# Single and paired substitutions in a minibinder against ribosomal protein bL25

The target was the large ribosomal subunit protein bL25 from Pseudomonadota, possibly one domain of it. In bacteria, bL25 binds 5S ribosomal RNA. The binder was a 66-residue minibinder.

Target sequence: MVKITFNAEKREKAGKGAARACRREGRVPAVIYGGKQESVMISLHPVELEKALDTVGFYDADIEVVLDGKKHNVKCQDVQFHPVSDKPIHVDFLRK

Starting binder sequence: QSIFDLIEEGFDDEILDVQDELDAALADSRASLEERAAARAESRRKQREIVERLRPFRRLRRRLEQ

Structure prediction before any mutation:
Amino acid sequence: MVKITFNAEKREKAGKGAARACRREGRVPAVIYGGKQESVMISLHPVELEKALDTVGFYDADIEVVLDGKKHNVKCQDVQFHPVSDKPIHVDFLRK
Amino acid sequence: QSIFDLIEEGFDDEILDVQDELDAALADSRASLEERAAARAESRRKQREIVERLRPFRRLRRRLEQ
């Protein structure tokens, strides 16, 4: 099976204006949750995300998110798309 | 240039505001998986409502841009 890797950066804030600021910087906001651990707010590179979305079986793939040199093993839980542009505007991941 | 650009910009702001709410709900470490699923569903409902309000403006814009 294909293993998908995202190079991510940690975000300090969530909610009002924070996700928009992330998008203004050319990134896609995302969240990692589950696994009985604290949620982690991250940002993804849009080119990597678009390429991953074109991968057959992306929603069933084993995904590795690299954050500050640490690796998080996750599954894609959902991708939110902008209803006009069809571009991805948010992703959430579930820890394995 | 056009009033349509201004109108669409306003709807874009509304969509992103709904997404900011979802981001916060998903980031809450105390939320259950069911609560996160409910937040996603509510976000989709709100976005559908916004798109339905946008539809007549986009229809007119397409006609004028032919």
């Amino acid at each position: 099976m294909v293993k998908i890797t995202f190079n991510a950066e940690k975000r300090e804030k969530a909610g009002k204006g924070a996700a928009r600021a992330c998008r203004r910087e050319g990134r896609v906001p995302a969240v990692i949750y589950g696994g009985k651990q604290e949620s982690v707010m991250i940002s993804l590179h849009p080119v990597e995300l678009e390429k991953a979305l074109d991968t057959v079986g992306f929603y069933d793939a084993d995904i590795e998110v690299v954050l500050d040199g640490k690796k998080h093993n996750v599954k894609c839980q959902d991708v939110q798309f902008h209803p006009v542009s069809d571009k991805p505007i948010h992703v959430d991941f579930l820890r394995k | 240039q056009s009033i349509f650009d201004l109108i669409e910009e306003g709807f874009d702001d509304e969509i992103l505001d709904v997404q900011d709410e979802l981001d916060a709900a998903l980031a809450d470490s105390r939320a259950s998986l069911e609560e996160r699923a409910a937040a996603r569903a509510e976000s989709r409902r709100k976005q559908r409502e916004i798109v339905e309000r946008l539809r007549p403006f986009r229809r007119l814009r397409r006609r004028l841009e032919q």

Structures and outcomes alike were computed, not measured, so experiments might rank these variants differently.

## The site and the starting interface

The target's site combined a basic helix (K16, A19, R20, R23), strands carrying Y33, M41, D78, Q80, I89, H90 and D92, and loops that included G15, E38, S39, H82 and P83.

Two binder helices, joined by a short loop at S29, covered it. On helix 1, binder D17, D20 and D23 formed salt bridges with target R20, R23 and R11, while L16, L22 and L26 supplied nonpolar contacts. On helix 2, L33 and R36 lay against target Y33, and R40 paired with D78 and D92.

Each variant below was compared with the reference, the best-ranked design up to that point, and replaced it only if it ranked higher.

## L22Q

This variant ranked level with the reference, which was kept. Binder L22, on helix 1, had packed against target Q80. Q22 stayed there and added a hydrogen bond, but binder Q19 lost its packing on H90 and L26 its packing on V31. The new polar contact may simply have offset the lost nonpolar ones.

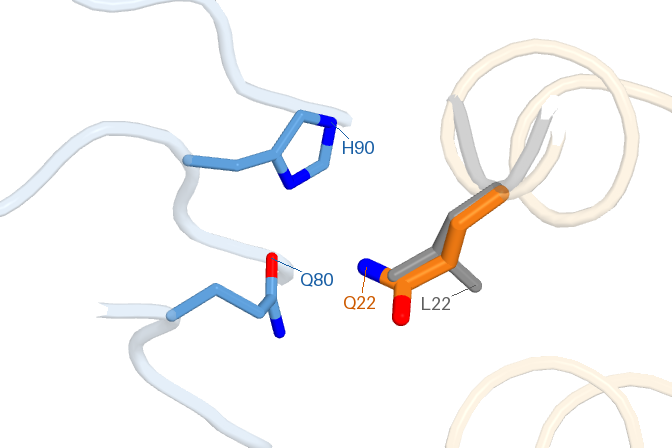
Close-up of L22Q near target Q80 and H90, with the old side chain in gray, the new one in orange and the target's residues in blue. These views use one predicted model apiece and draw its polar contacts as dashes; the text follows the consensus of the predictions, so the two can differ.

## D20E and A27L

The pair ranked lower, a predicted loss, and the reference stood. On helix 1, D20 had bridged to target R23 and packed on G15 and K16. The longer E20 instead hydrogen-bonded to the backbone of G17 and R20. L27 kept the contact with M41 and added V31. Losing the R23 salt bridge may have cost more than the larger leucine returned, though the two substitutions were not separated.

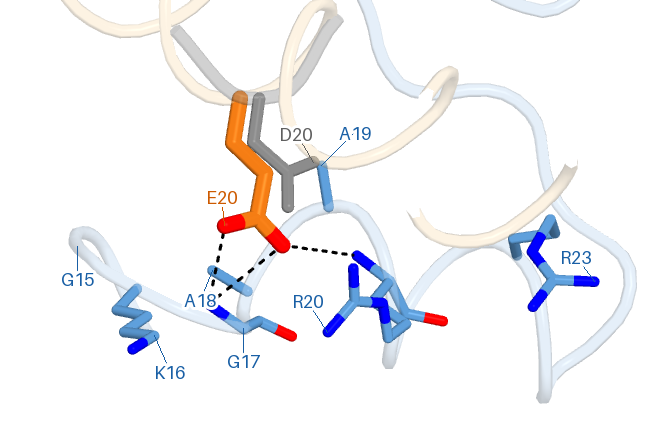
Close-up of D20E beside target residues G15 to R20 and R23.

## I15L and R58K

No real change in rank was predicted, and the reference was retained. Binder I15 had packed on target H82 and P83; L15 kept only P83. On helix 2, residue 58 stayed at the edge of V84, as arginine or as lysine. Both substitutions preserved charge and general character, which may be why the rank held, even though D12 lost its hydrogen bond to H82 and D20 its salt bridge with R23.

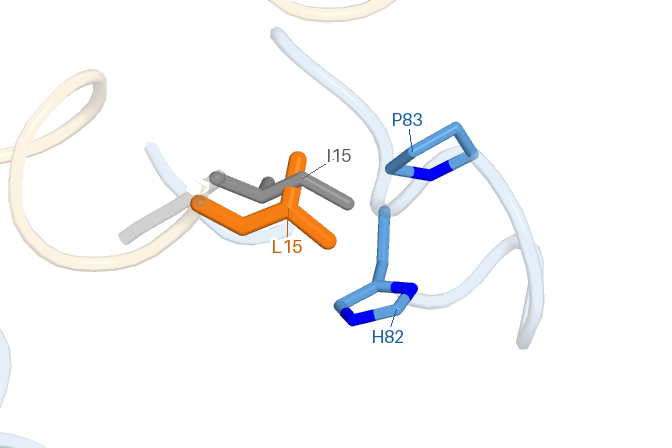
Close-up of I15L near target H82 and P83.

## A24V and S29D

This pair ranked higher, a predicted gain, and became the new reference. A24, on helix 1, had only grazed target A14 and G15, whereas V24 packed on G15. In the loop, S29 had hydrogen-bonded to E38 and to the backbone of S39. D29 kept the backbone bond and added one to the S39 side chain, but brought its negative charge close to E38. The larger nonpolar side chain at 24 may have helped; the share of each substitution is unknown.

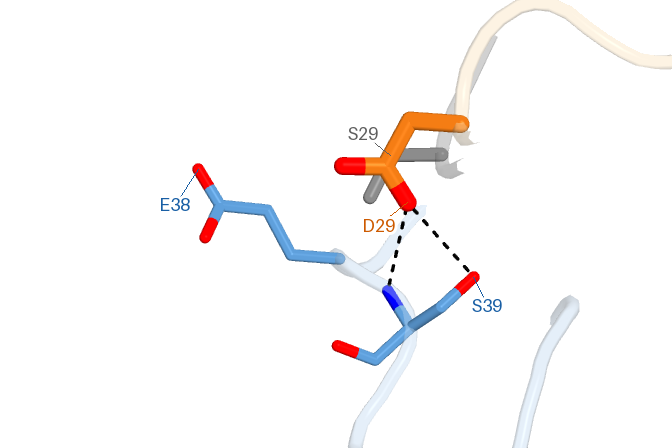
Close-up of S29D near target E38 and S39.

## D17Q

Alone, D17Q ranked lower, a predicted loss, and was not carried forward. D17 had formed a salt bridge with target R20 from helix 1, and the neutral Q17 made only a hydrogen bond to it. The missing negative charge is the likeliest reason.

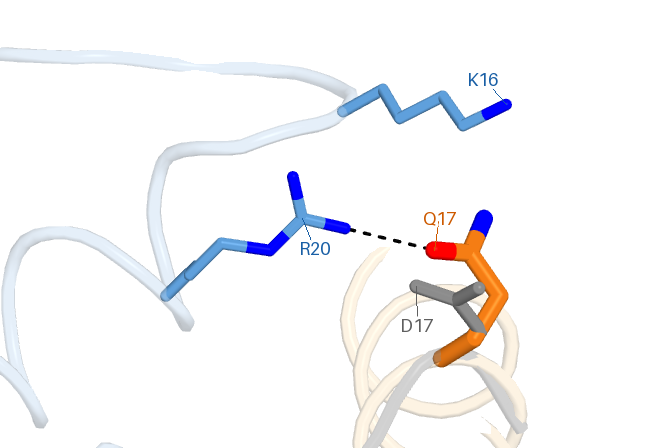
Close-up of D17Q near target K16 and R20.

## D23T and A27R

A large predicted loss followed, and the reference was unchanged. T23 kept the hydrogen bond to target H90 but gave up D23's salt bridge with R11 and its packing on H90. R27 still packed on M41 but no longer on V31. Elsewhere, D20 lost its salt bridge with R23. Placing a long, charged side chain against nonpolar residues may have contributed, although the pair cannot be untangled.

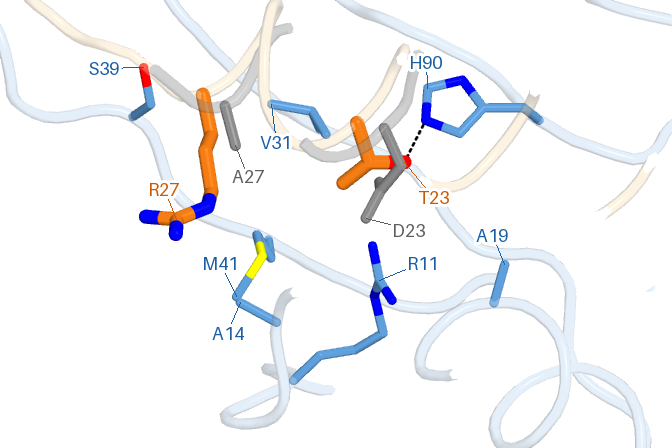
Close-up of D23T and A27R with target R11, A14, A19, V31, S39, M41 and H90.

## L16M and R36E

The pair ranked far lower, and the reference stayed in place. L16 had packed on target R23 and I89, and R36 had packed on Y33 and hydrogen-bonded to S39. For M16 and E36 the modelled positions were too uncertain for contacts to be read. Reversing the charge at 36 is one possible cause, but the structure cannot confirm it.

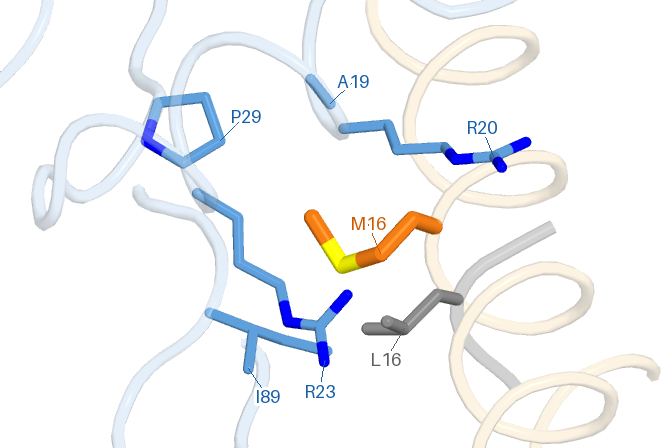
Close-up of L16M with target A19, R20, R23, P29 and I89.

## D17Q and R40W

With R40W added to D17Q, the variant fell far below the reference, which was kept. Q17 now only grazed target R20. On helix 2, R40 had hydrogen-bonded to Y33, packed on D78 and bridged to D92. W40 packed on Q77, D78 and D92 and hydrogen-bonded to D92, but carried no positive charge. Charge was thus lost at both positions, a plausible reason for the size of the drop.

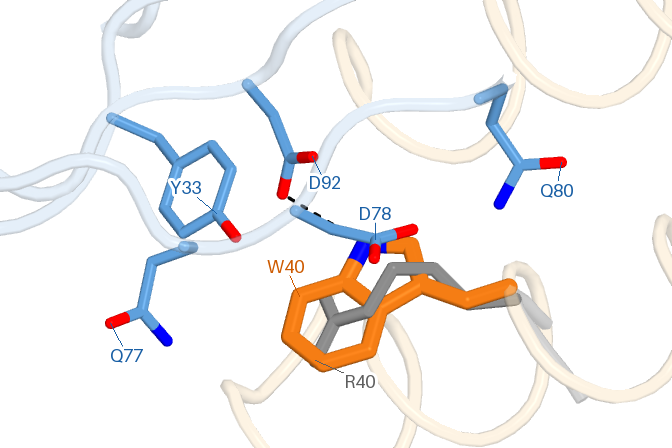
Close-up of R40W with target Y33, Q77, D78, Q80 and D92.

## L22Q with V24 and D29 in place

Repeated on the newer reference, L22Q ranked lower, a predicted loss, and was set aside. Q22 again packed on target Q80 and hydrogen-bonded to it. This time Q19 lost its packing on Q80, and A27 its packing on V31. A polar side chain may suit this position less well than leucine, but the earlier level result keeps that tentative.

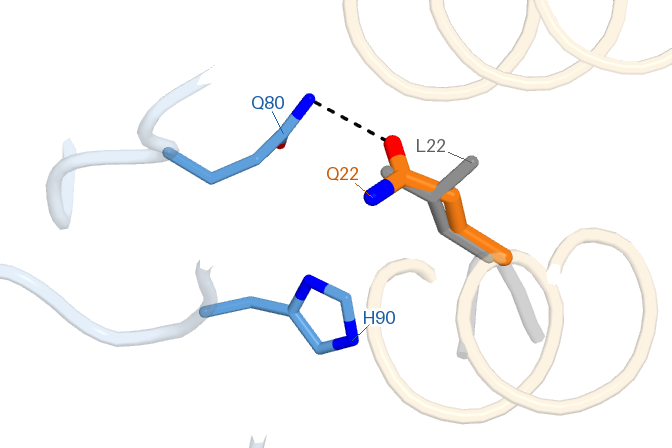
Close-up of L22Q near target Q80 and H90 in the V24 and D29 background.

## D29S and R36W

This combination ranked far lower, leaving the reference as it was. S29 hydrogen-bonded to target E38 and S39 and removed the like charge near E38. W36 packed on Y33 and G34 but lost R36's hydrogen bond to S39, and L33 lost its contact with Y33. The bulky, uncharged tryptophan may have disturbed its neighbor, though D29S was changed at the same time.

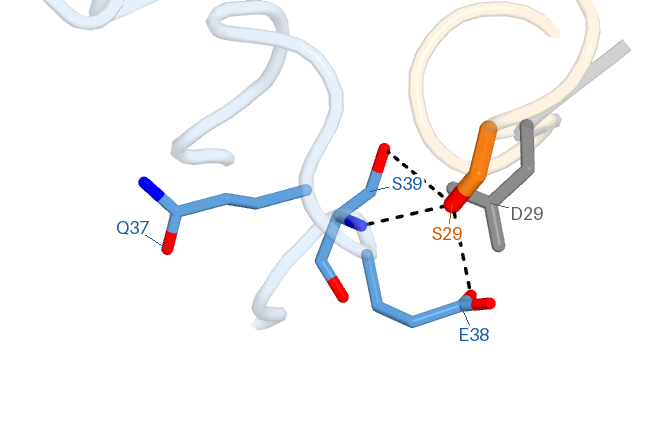
Close-up of D29S with target Q37, E38 and S39.

## D12E and R36Q

The pair ranked lower, a predicted loss, and the reference was kept. E12 retained D12's hydrogen bond to target H82 and also packed on it. Q36 still packed on Y33 but no longer hydrogen-bonded to S39. Since contacts at 12 were preserved, the lost positive charge at 36 is the more likely cause, though this is unproven.

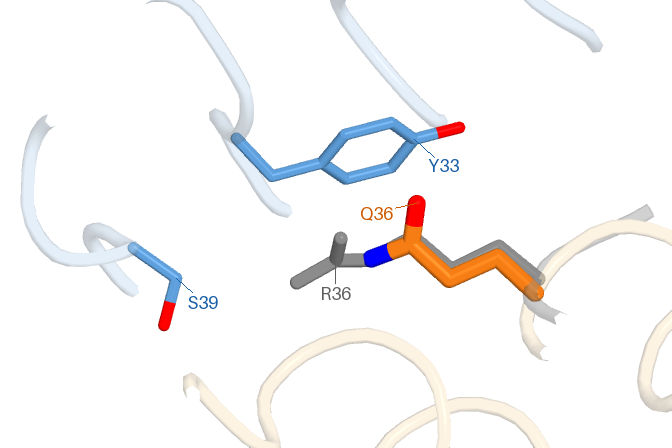
Close-up of R36Q near target Y33 and S39.

## D29N and R40F

Another large predicted loss resulted, and the reference was not replaced. N29 kept its packing on target E38 and its hydrogen bond to the S39 backbone, but not the bond to the S39 side chain. F40 packed on D78 and D92 without R40's hydrogen bond to Y33 or salt bridge with D92. An uncharged ring probably suits this acidic patch poorly.

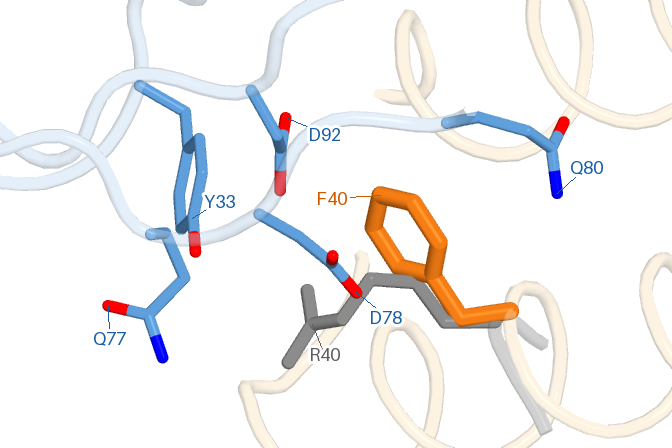
Close-up of R40F with target Y33, Q77, D78, Q80 and D92.

## D23N and R36K

Here the variant ranked higher, a predicted gain, and became the new reference. N23 packed on target H90 but lost D23's hydrogen bond to it and the salt bridge with R11. K36 kept its packing on Y33 and its positive charge, but not the hydrogen bond to S39. With fewer listed contacts than before, the gain is not explained by the interface, and neither substitution can be credited alone.

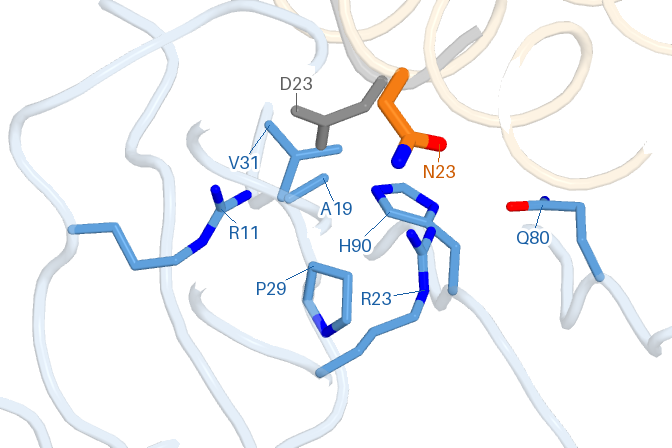
Close-up of D23N with target R11, A19, R23, P29, V31, Q80 and H90.

## L16Y and Q19E

The pair ranked far lower, so the reference remained. Y16 packed on target R23, H82 and I89, which L16 had only grazed. E19 packed on I89 and H90 but lost Q19's hydrogen bond to Q80 and its packing there. D20 also lost its salt bridge with R23. The larger aromatic side chain may have pushed neighbors out of place, despite its own added contacts.

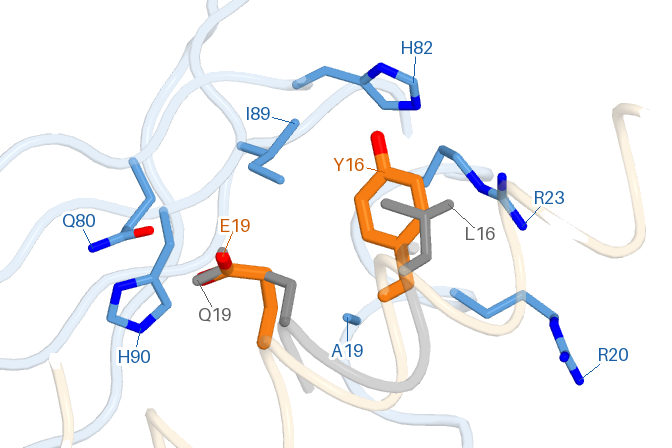
Close-up of L16Y and Q19E with target A19, R20, R23, Q80, H82, I89 and H90.

## R55N

This single substitution ranked higher, a predicted gain, and was carried forward in the new reference. Residue 55, on helix 2, had no steady contact with the target either as arginine or as asparagine. The contacts therefore offer no explanation.

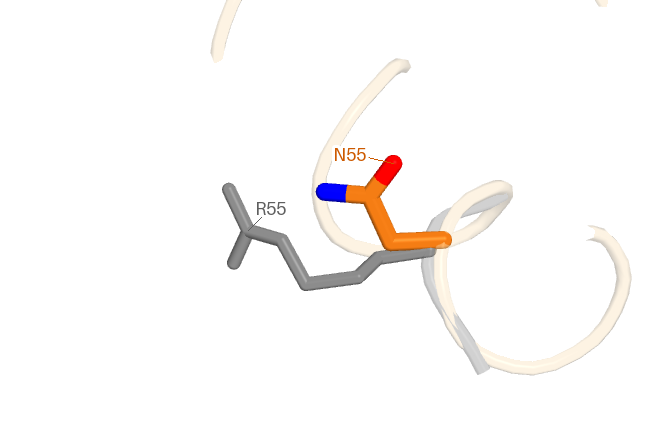
Close-up of R55N, with no target residue close enough to be drawn.

## D12F and V24T

A large predicted loss came with this pair, and the reference was kept. F12 packed on target H82, P83 and V84 but lost D12's hydrogen bond to H82. T24 only grazed A14 and G15. Nearby, I15 lost H82, L16 lost I89 and L22 lost Q80. Phenylalanine's bulk may have displaced these side chains, though V24T could also have contributed.

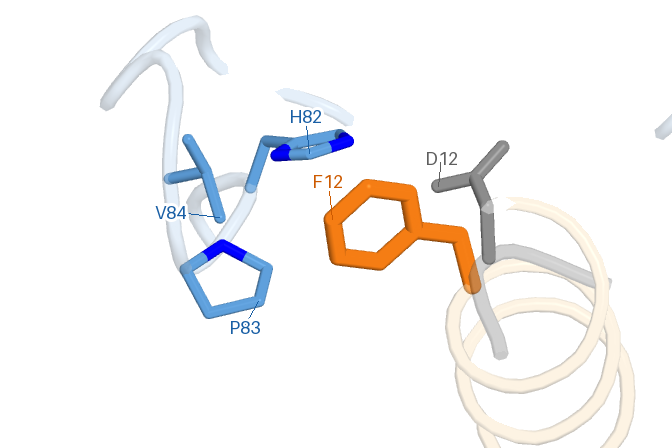
Close-up of D12F near target H82, P83 and V84.

## R58S

R58S ranked lower, a predicted loss, and the reference stood. R58, on helix 2, had only grazed target V84, and the shorter S58 did not reach it. D20 also lost its packing on K16. The small change in contact accounts for the result only weakly.

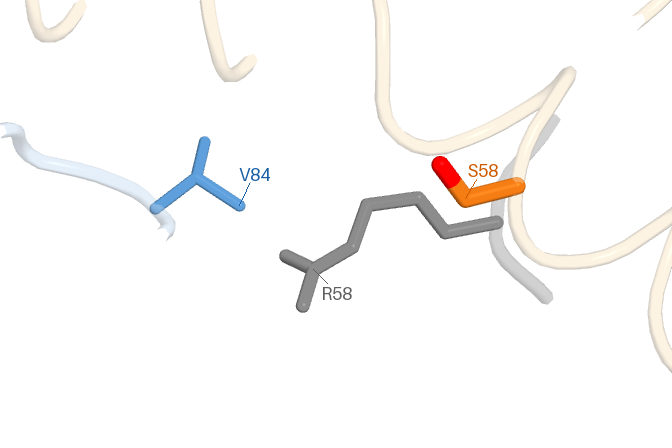
Close-up of R58S near target V84.

## The best-ranked design

The best-ranked design was the last reference, carrying D23N, A24V, S29D, R36K and R55N. It ranked far higher than the starting design, a large predicted gain.

Best-ranked binder sequence: QSIFDLIEEGFDDEILDVQDELNVALADDRASLEEKAAARAESRRKQREIVERLNPFRRLRRRLEQ

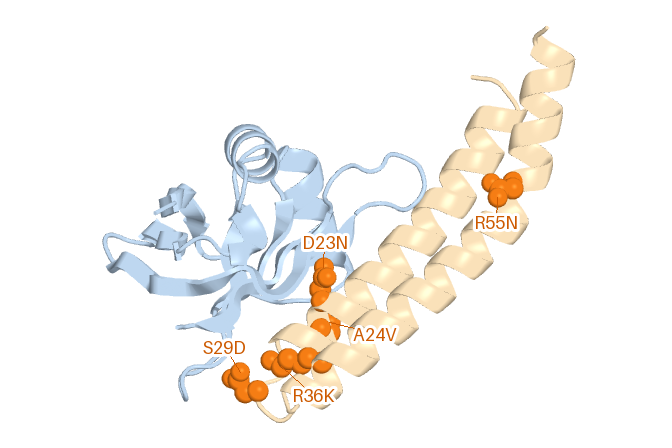
The whole complex, with the target in pale blue, the binder in pale orange and the side chains that differ from the start as orange spheres.

## What this target wants from a binder

Against the target's basic helix, the predictions favor acidic side chains on helix 1. D17 is the best supported, since D17Q alone ranked lower; D20, facing K16 and R23, is supported only by a paired variant. Not every acid was needed: N23 was part of a higher-ranked pair, although T23 appeared in a much lower one.

Between these acids, the predictions favor modest nonpolar side chains: leucine at 16 and 22, and alanine at 27, beside M41. Larger or charged replacements at 16 and 27 appeared only in lower-ranked pairs. At 12, a small acid that hydrogen-bonds to H82 looks safer than a bulky aromatic.

On helix 2, a positive charge is favored at 40, facing D78 and D92, and at 36, beside Y33. Tryptophan and phenylalanine at 40, and glutamate, tryptophan and glutamine at 36, all came in lower-ranked pairs, while lysine at 36 came in a higher-ranked one. In the loop, D29 is favored for its bonds to S39, with some doubt because it sits close to E38.

Contacts were not the whole story. R55N ranked higher without touching the target, and several variants that gained packing ranked lower. The predictions therefore favor keeping the charge pairs and compact nonpolar contacts over adding bulk.